Interviewer: The target is a glutaredoxin domain-containing protein from Strongyloidea.

Target sequence: MEHERVAEEAKRLAEEAAKQRLKELEERERKKNVLEATLLTYDVNMHKKKASENRSPAEIIDEYIASKPIVVFSKTWCPFCKKAKAALATFRLNQRHFEYVELDERTDLPGDKIQDEFEKRYGSRSVPKVIFAFSFYEKKVA

Starting binder: QRSAKEMYEEFKEAMRYMRSGPWIEPENDKEEAREIAKEYLKEAEEELRKAEESGDEEETDMAENFLAVVIEILLLLAQ

Co-folded model of the target and the binder:
């Protein structure tokens, strides 16, 4: 009884979380057509912006999200980030699909401002953040 | 209309098309990996309950993020 109820509850939690995650991906998928339709013009404009000015925290996040299917923002000292990285390492996931960004080590990135952007986008500034790479064009096409 | 599982499968196919290669390396034993991921789920649930009992909101947020990572792994392995 105890094991069966725990297993059922874990399955329900996983399905509920999957539904919420897929809802987010569905929203991003609807914007995929806009992303692909303006990809050439956005790439040209982004190229010009990179050559002439510093990028905003939002643009930095979007570049990472566009670079890999899964991006993990982390801090090396964070206990739960260590747990998340250990979990990911256990499963030997294809590393070409993952990008890890250690905000506490990247002195070239505005880590605090990036976390402020997480709060705006995701409701929490905390790490770890696991982000799927489909929302690159949201700000530009609005 | 479409179930969450169907939408997730479409997402995985789109990711495979946009990136060469599989999400999970072919030599992985998926059944063993699923069992290990369930153990991580139990750990994540325990850590969240501990954080909630402590009343530390920052620790609770971080524990929720860890749980989300484990759930993503389970979804990838549910294939």
């Amino acid at each position: 009884m105890e094991h069966e109820r725990v297993a059922e509850e874990a399955k329900r939690l996983a399905e509920e979380a999957a539904k919420q995650r897929l809802k987010e991906l569905e929203e991003r998928e609807r914007k995929k057509n806009v992303l692909e339709a303006t990809l050439l013009t956005y790439d040209v404009n982004m190229h010009k912006k990179k050559a002439s000015e510093n990028r905003s925290p939002a643009e930095i996040i979007d570049e990472y999200i566009a670079s890999k299917p899964i991006v993990v923002f982390s801090k090396t000292w964070c206990p739960f980030c260590k747990k998340a990285k250990a979990a990911l390492a256990t499963f030997r996931l294809n590393q070409r699909h993952f990008e890890y960004v250690e905000l506490d080590e990247r002195t070239d990135l505005p880590g605090d401002k990036i976390q402020d952007e997480f709060e705006k986008r995701y409701g929490s500034r905390s790490v770890p953040k696991v982000i799927f790479a489909f929302s690159f064009y949201e700000k530009k096409v609005a | 209309q479409r179930s969450a599982k169907e939408m997730y499968e479409e997402f995985k196919e789109a990711m495979r098309y946009m990136r060469s290669g599989p999400w999970i390396e072919p030599e992985n034993d998926k059944e063993e990996a699923r069992e290990i991921a369930k153990e991580y789920l139990k750990e994540a649930e325990e850590e969240l309950r501990k954080a909630e009992e402590s009343g530390d909101e920052e620790e609770t947020d971080m524990a929720e993020n860890f749980l989300a990572v484990v759930i993503e792994i389970l979804l990838l392995l549910a294939q």

Designer: All structures and outcomes here are computed, so they predict binding rather than measure it.

Interviewer: The first trial mutates the binder's third helix with Val69→Ala/Ile73→Val. What happens?

Designer: The calculation strongly disfavors it, and no reliable pose emerges. In the starting binder, Val69 rests against target Ala84, Leu88 and Val130, and Ile73 against target Ala87, Leu88 and Phe91. Shortening both probably leaves this hydrophobic patch underfilled.

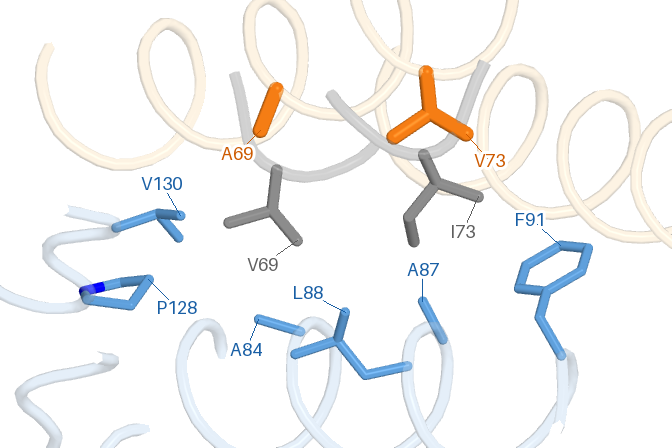
Val69→Ala/Ile73→Val near target Ala84, Leu88 and Phe91, with old side chains gray, new ones orange and target residues blue. Only one of the repeated predictions is pictured each time, with dashes for its possible hydrogen bonds; the text goes by what most predictions agree on, which may be fewer bonds.

Interviewer: What about Met62→Ser, earlier in that helix?

Designer: It is favored and becomes the working design. Like methionine, serine touches target Phe80, but it also hydrogen-bonds to the backbone of target Val127. That bond may outweigh what is lost as the pose shifts: binder Glu47's salt bridge to target Lys83, and binder Glu59's contact with Phe80.

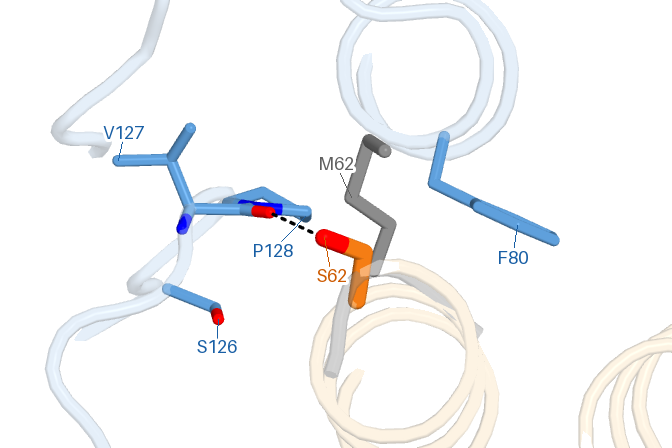
Met62→Ser beside target Phe80 and Val127.

Interviewer: And Ser20→Pro, in the loop after the first helix?

Designer: The calculation is indifferent, so serine stays. It has no lasting target contact, and proline only grazes target Thr90 and Phe91. The binder's first helix gains contacts while its Ala37 leaves Phe91, with no net benefit.

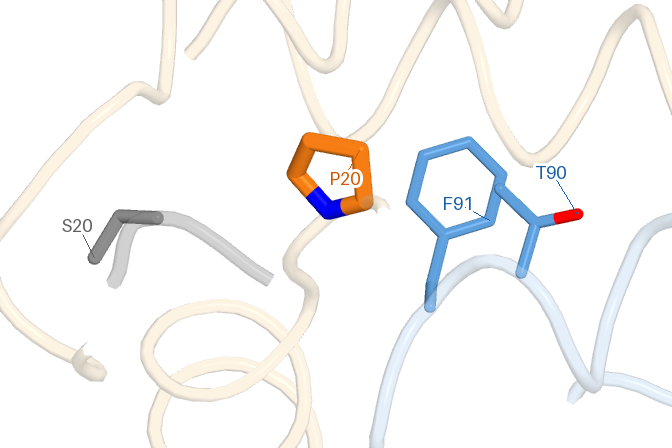
Ser20→Pro near target Thr90 and Phe91.

Interviewer: How does Glu10→Asp/Glu43→Asp/Glu58→Val fare, with one mutation in each helix?

Designer: That combination is disfavored. Binder position 10 stays off the target, 43 keeps its salt bridge to target Lys83, and 58 still brushes target Ser126. The contacts don't explain the decline, though aspartate and valine are both poorer helix formers than glutamate.

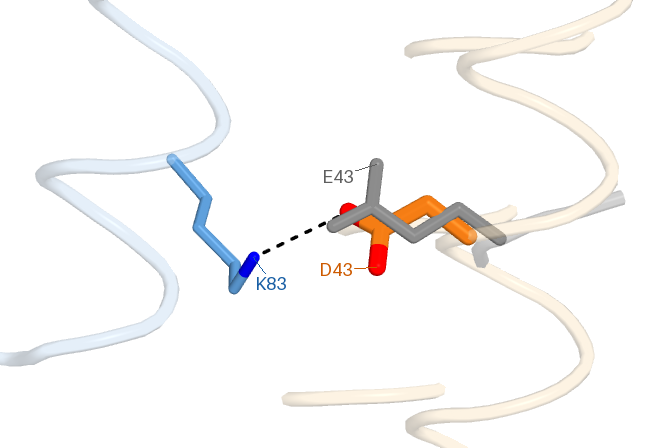
Glu43→Asp beside target Lys83.

Interviewer: Back in the third helix, what does Asn65→Asp/Phe66→Tyr do?

Designer: The pair is favored by the calculation and joins the working design. Asn65 hydrogen-bonds to the backbone of target Ser126 and Pro128. Aspartate bonds to Ser126, lies along that loop and adds a salt bridge to target Lys129, while binder Asp61 gains a backbone hydrogen bond with Ser126. Tyr66 keeps phenylalanine's contacts with target Phe80, Lys83 and Ala84. The new charge pair is a plausible cause, but neither mutation is tested alone.

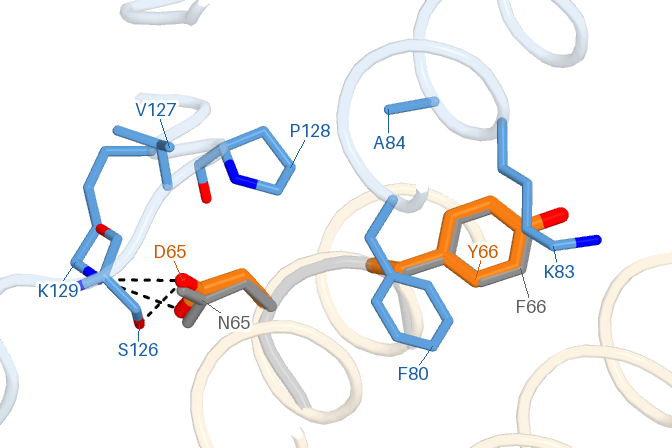
Asn65→Asp/Phe66→Tyr with target Phe80, Lys83, Ser126 and Lys129.

Interviewer: What comes of Pro22→Leu/Glu47→Lys?

Designer: It is heavily disfavored, leaving no trustworthy pose. In the binder's loop, Pro22 only skims target Asn94, whereas Glu47 in the second helix lies against target Phe80 and Lys83. A lysine there might repel Lys83, though losing proline could also unsettle the loop.

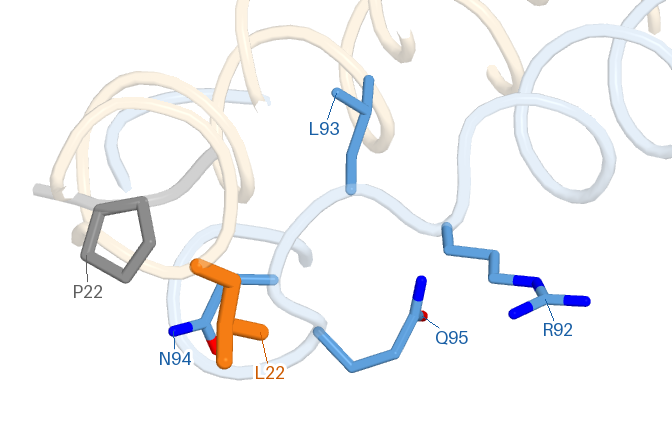
Pro22→Leu near target Arg92, Leu93 and Asn94.

Interviewer: Suppose Ser62→Met restores the original residue?

Designer: The calculation disfavors that by a wide margin. Methionine still meets target Phe80, and binder Glu59 regains its contact there, but serine's hydrogen bond to the target Val127 backbone disappears. Both directions of this swap suggest that a small polar side chain suits the spot.

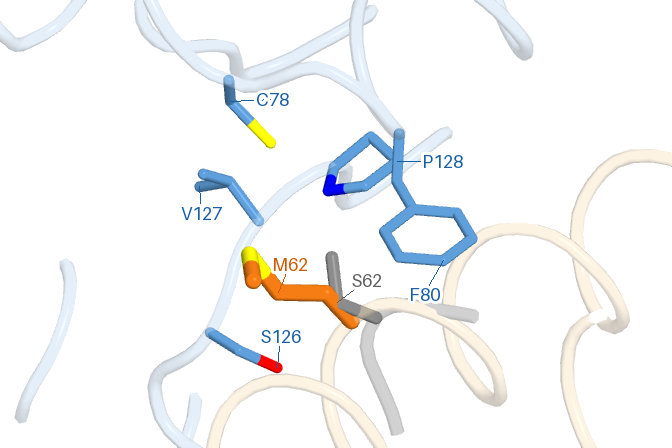
Ser62→Met beside target Phe80 and Val127.

Interviewer: And Met18→Phe/Ser20→Pro/Tyr40→Phe, in the loop and second helix?

Designer: This set is favored, and all three enter the working design. Phe40 keeps tyrosine's packing against target Ala87, Thr90 and Phe91 without the hydrogen bond to Thr90, so the hydroxyl seems dispensable. Position 18 trades target Ile70 and Phe132 for a faint touch on target Leu93, and Pro20 grazes Phe91 and Leu93. No contact clearly explains the gain, and no single mutation can take the credit.

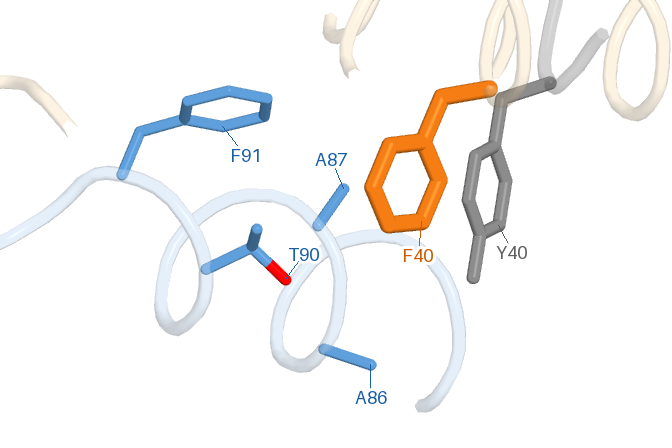
Tyr40→Phe against target Ala87, Thr90 and Phe91.

Interviewer: What does Ile73→Val do by itself?

Designer: It comes out disfavored. Valine, one carbon smaller, keeps target Phe91 but no longer reaches target Ala87 or Leu88. The pose shifts, and binder Ala33, Ile36 and Ala37 all leave Phe91. Isoleucine's extra reach apparently helps seat both helices.

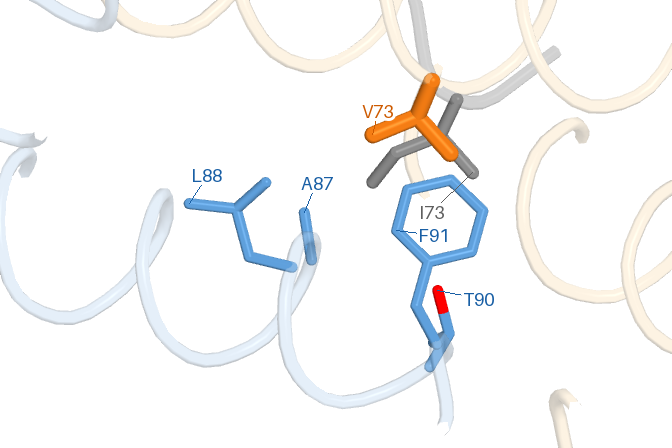
Ile73→Val near target Ala87, Leu88 and Phe91.

Interviewer: How about Tyr17→Phe/Phe18→Met/Glu72→Leu?

Designer: The calculation sees little difference, and the working design stands. Binder position 17 remains off the target, Met18 moves from around target Leu93 to target Tyr137, and position 72 exchanges target Phe132 for Ile70. The binder's loop gains backbone hydrogen bonds with target Arg92 and Asn94, while its Asp65 packs less against target Lys129. These changes may simply cancel.

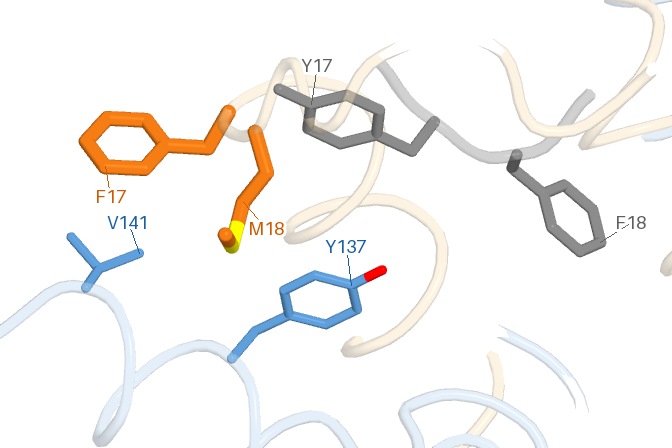
Tyr17→Phe/Phe18→Met with target Tyr137 and Val141.

Interviewer: Staying in the loop, what about Pro20→Met?

Designer: Methionine is disfavored. It loses proline's light touch on target Phe91 and Leu93 and finds no stable partner, although binder Ala4 picks up target Leu39 and Leu40. Since serine and proline come out alike earlier, this loop may just prefer a compact residue.

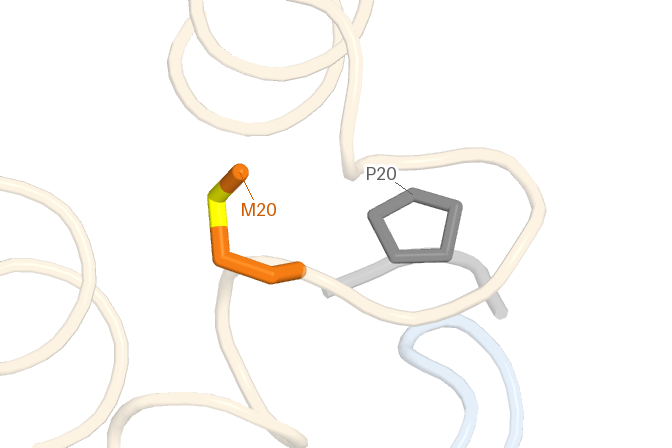
Pro20→Met, with no target residue close enough to be drawn.

Interviewer: What is the result of Tyr66→Gln?

Designer: It is sharply disfavored by the calculation, with no dependable pose. The binder's tyrosine covers target Phe80, Lys83 and Ala84, as phenylalanine does in the starting design. Flexible, polar glutamine probably cannot replace that broad, flat packing surface.

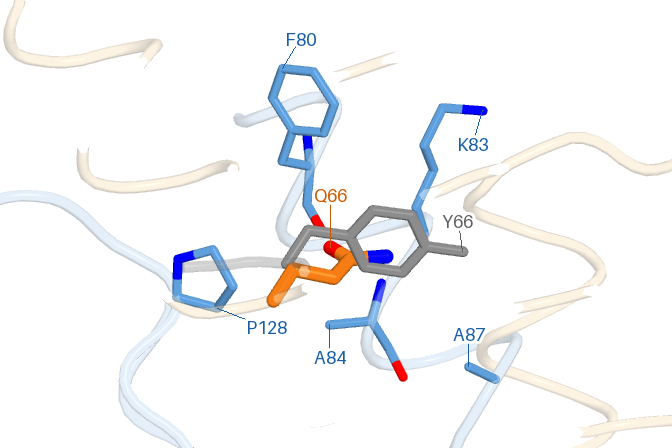
Tyr66→Gln near target Phe80, Lys83 and Ala84.

Interviewer: And Ile73→Val/Leu76→Ala, about a helical turn apart?

Designer: Together they are strongly disfavored. Val73 again keeps only target Phe91, and Ala76 loses leucine's slight contact with target Phe132. The result is worse than Ile73→Val alone, where binder Leu76 moves onto Phe91, so that leucine may be cushioning the smaller valine.

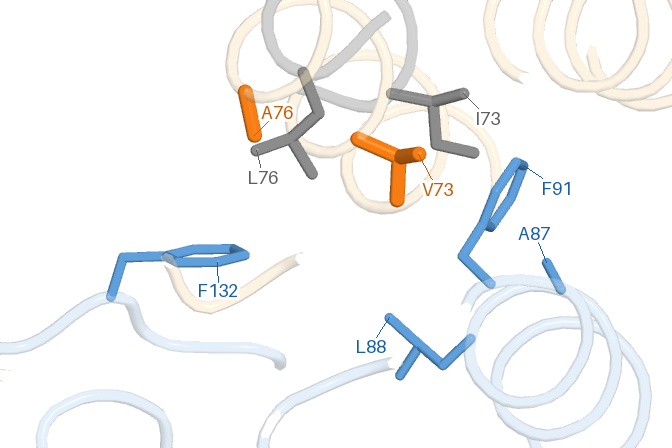
Ile73→Val/Leu76→Ala near target Leu88, Phe91 and Phe132.

Interviewer: What if the mutation is Ile73→Pro?

Designer: The calculation weighs heavily against it and cannot place the binder with confidence. Proline lacks the backbone hydrogen a helix needs, so it probably distorts the third helix while also removing isoleucine's packing against target Ala87, Leu88 and Phe91.

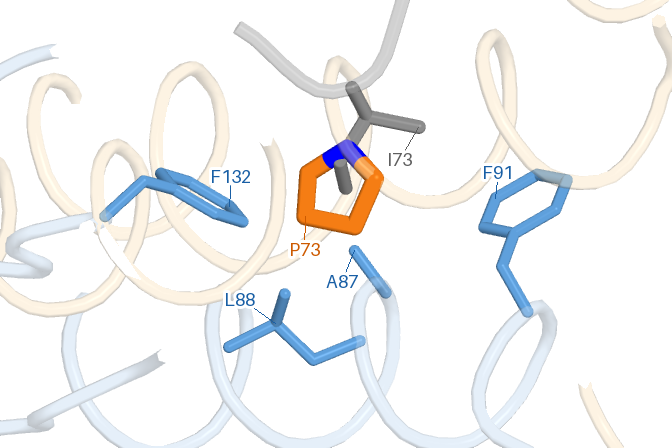
Ile73→Pro near target Ala87, Leu88 and Phe91.

Interviewer: In the second helix, how does Ala37→Val/Glu47→Val do?

Designer: That pair is disfavored. Val37 still touches target Phe91, but binder Ile36 and Phe40 lose it, perhaps because the added bulk pushes them away. Val47 keeps target Phe80 and gives up glutamate's contact with target Lys83. Either mutation could be responsible.

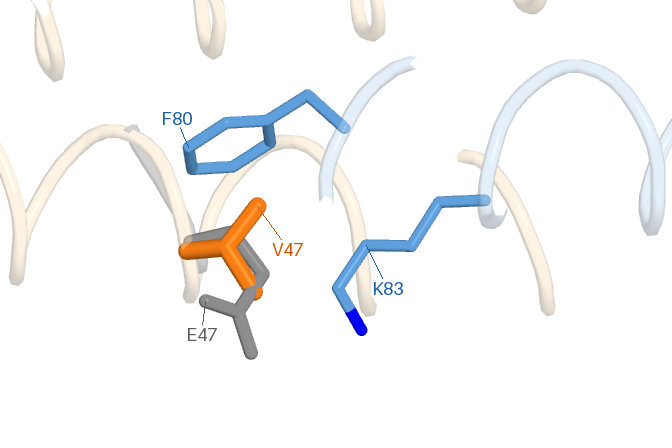
Glu47→Val near target Phe80 and Lys83.

Interviewer: What follows from Arg19→Gln/Pro22→Trp/Trp23→Arg in the loop?

Designer: It is neither favored nor disfavored, so it isn't kept. Gln19 loses arginine's glancing contacts around target Arg92. Positions 22 and 23 start without steady partners; now Trp22 lies on target Ser67, Lys68 and Pro69, and Arg23 brushes target His97 and Phe134. Extra contact at this edge seems to add little.

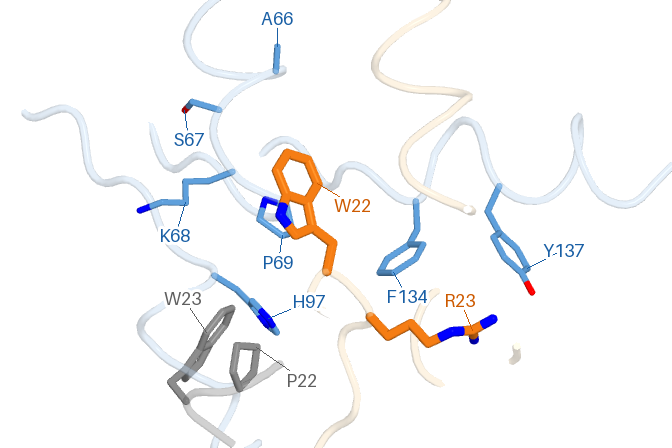
Pro22→Trp/Trp23→Arg with target Lys68, Pro69, His97 and Phe134.

Interviewer: And Glu13→Leu/Ala37→Gly/Tyr66→Leu, spread over all three helices?

Designer: The calculation disfavors it severely. Binder position 13 stays off the target, and Leu66 retains tyrosine's partners, target Phe80, Lys83 and Ala84. Gly37 loses target Phe91, as do binder Ile36 and Phe40, and binder Asp65 drops its hydrogen bond to the target Val127 backbone. Glycine may loosen the second helix, but the missing ring at 66 could matter too.

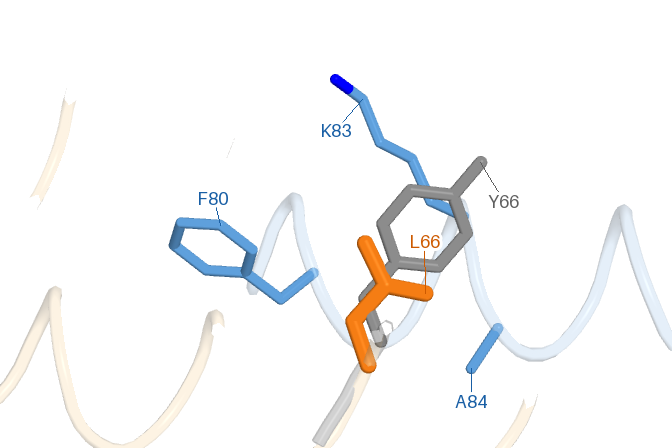
Tyr66→Leu against target Phe80, Lys83 and Ala84.

Interviewer: What does Ala14→Ser do in the first helix?

Designer: The calculation has no real preference, and alanine stays. Alanine hardly reaches target His97, whereas serine packs against it and forms a hydrogen bond. A bond at the rim may do little more than replace one with water.

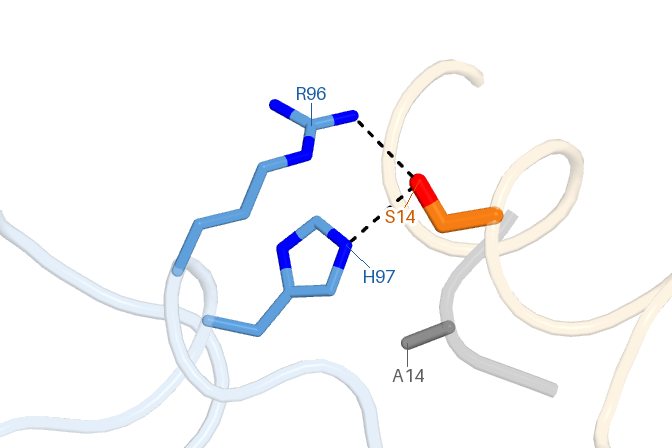
Ala14→Ser beside target Arg96 and His97.

Interviewer: And Ile36→Phe in the second helix?

Designer: The larger residue is disfavored. Isoleucine packs against target Phe91, but phenylalanine settles on target Thr90 instead, and binder Ala37 and Phe40 lose Phe91 as well. The ring seems too bulky for this cluster, and new contacts from the first helix don't compensate.

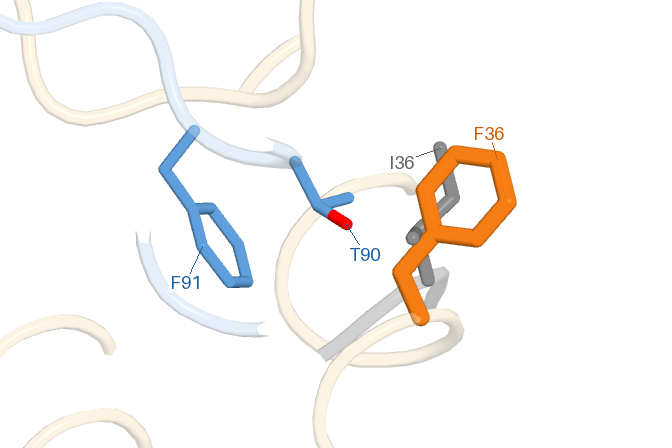
Ile36→Phe near target Thr90 and Phe91.

Interviewer: Which design comes out best overall?

Designer: The one carrying Met18→Phe/Ser20→Pro/Tyr40→Phe/Met62→Ser/Asn65→Asp/Phe66→Tyr. The calculation favors it greatly over the start, and its predicted interface is confident.

Final binder: QRSAKEMYEEFKEAMRYFRPGPWIEPENDKEEAREIAKEFLKEAEEELRKAEESGDEEETDSAEDYLAVVIEILLLLAQ

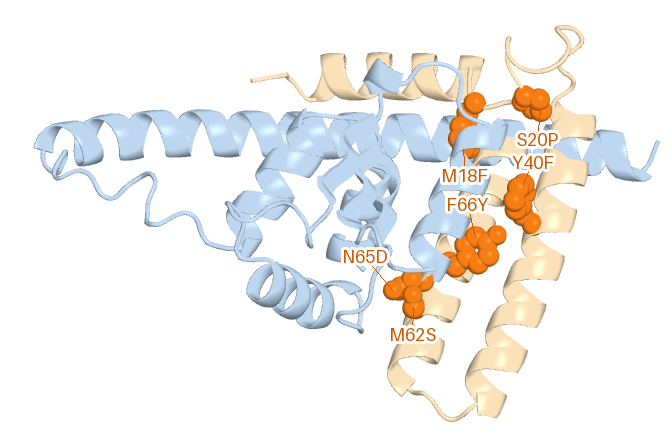
The whole final complex, target pale blue and binder pale orange, with side chains that differ from the start as orange spheres.

Interviewer: So what does this target want from a binder?

Designer: The predictions favor close hydrophobic packing along the target helix from Phe80 to Phe91. On the binder, that means an aromatic ring at 66, valine at 69 and the full reach of isoleucine at 73. Binder Ala33, Ile36, Ala37, Phe40 and Leu77 complete the cluster around target Phe91.

Beside that patch, they favor polar partners: binder Ser62 for the target Val127 backbone, Asp65 for target Ser126 and Lys129, and glutamates at 43 and 47 near target Lys83.

They argue against shrinking 73 or putting proline there, glutamine at 66, methionine at 62 or 20, and a bulky ring at 36. Lysine at 47 and size changes at 37 are also suspect, though seen only in combinations. Added contacts from the binder's first helix and loop bring little predicted benefit, and seem a poor trade for loosening the packing around target Phe91.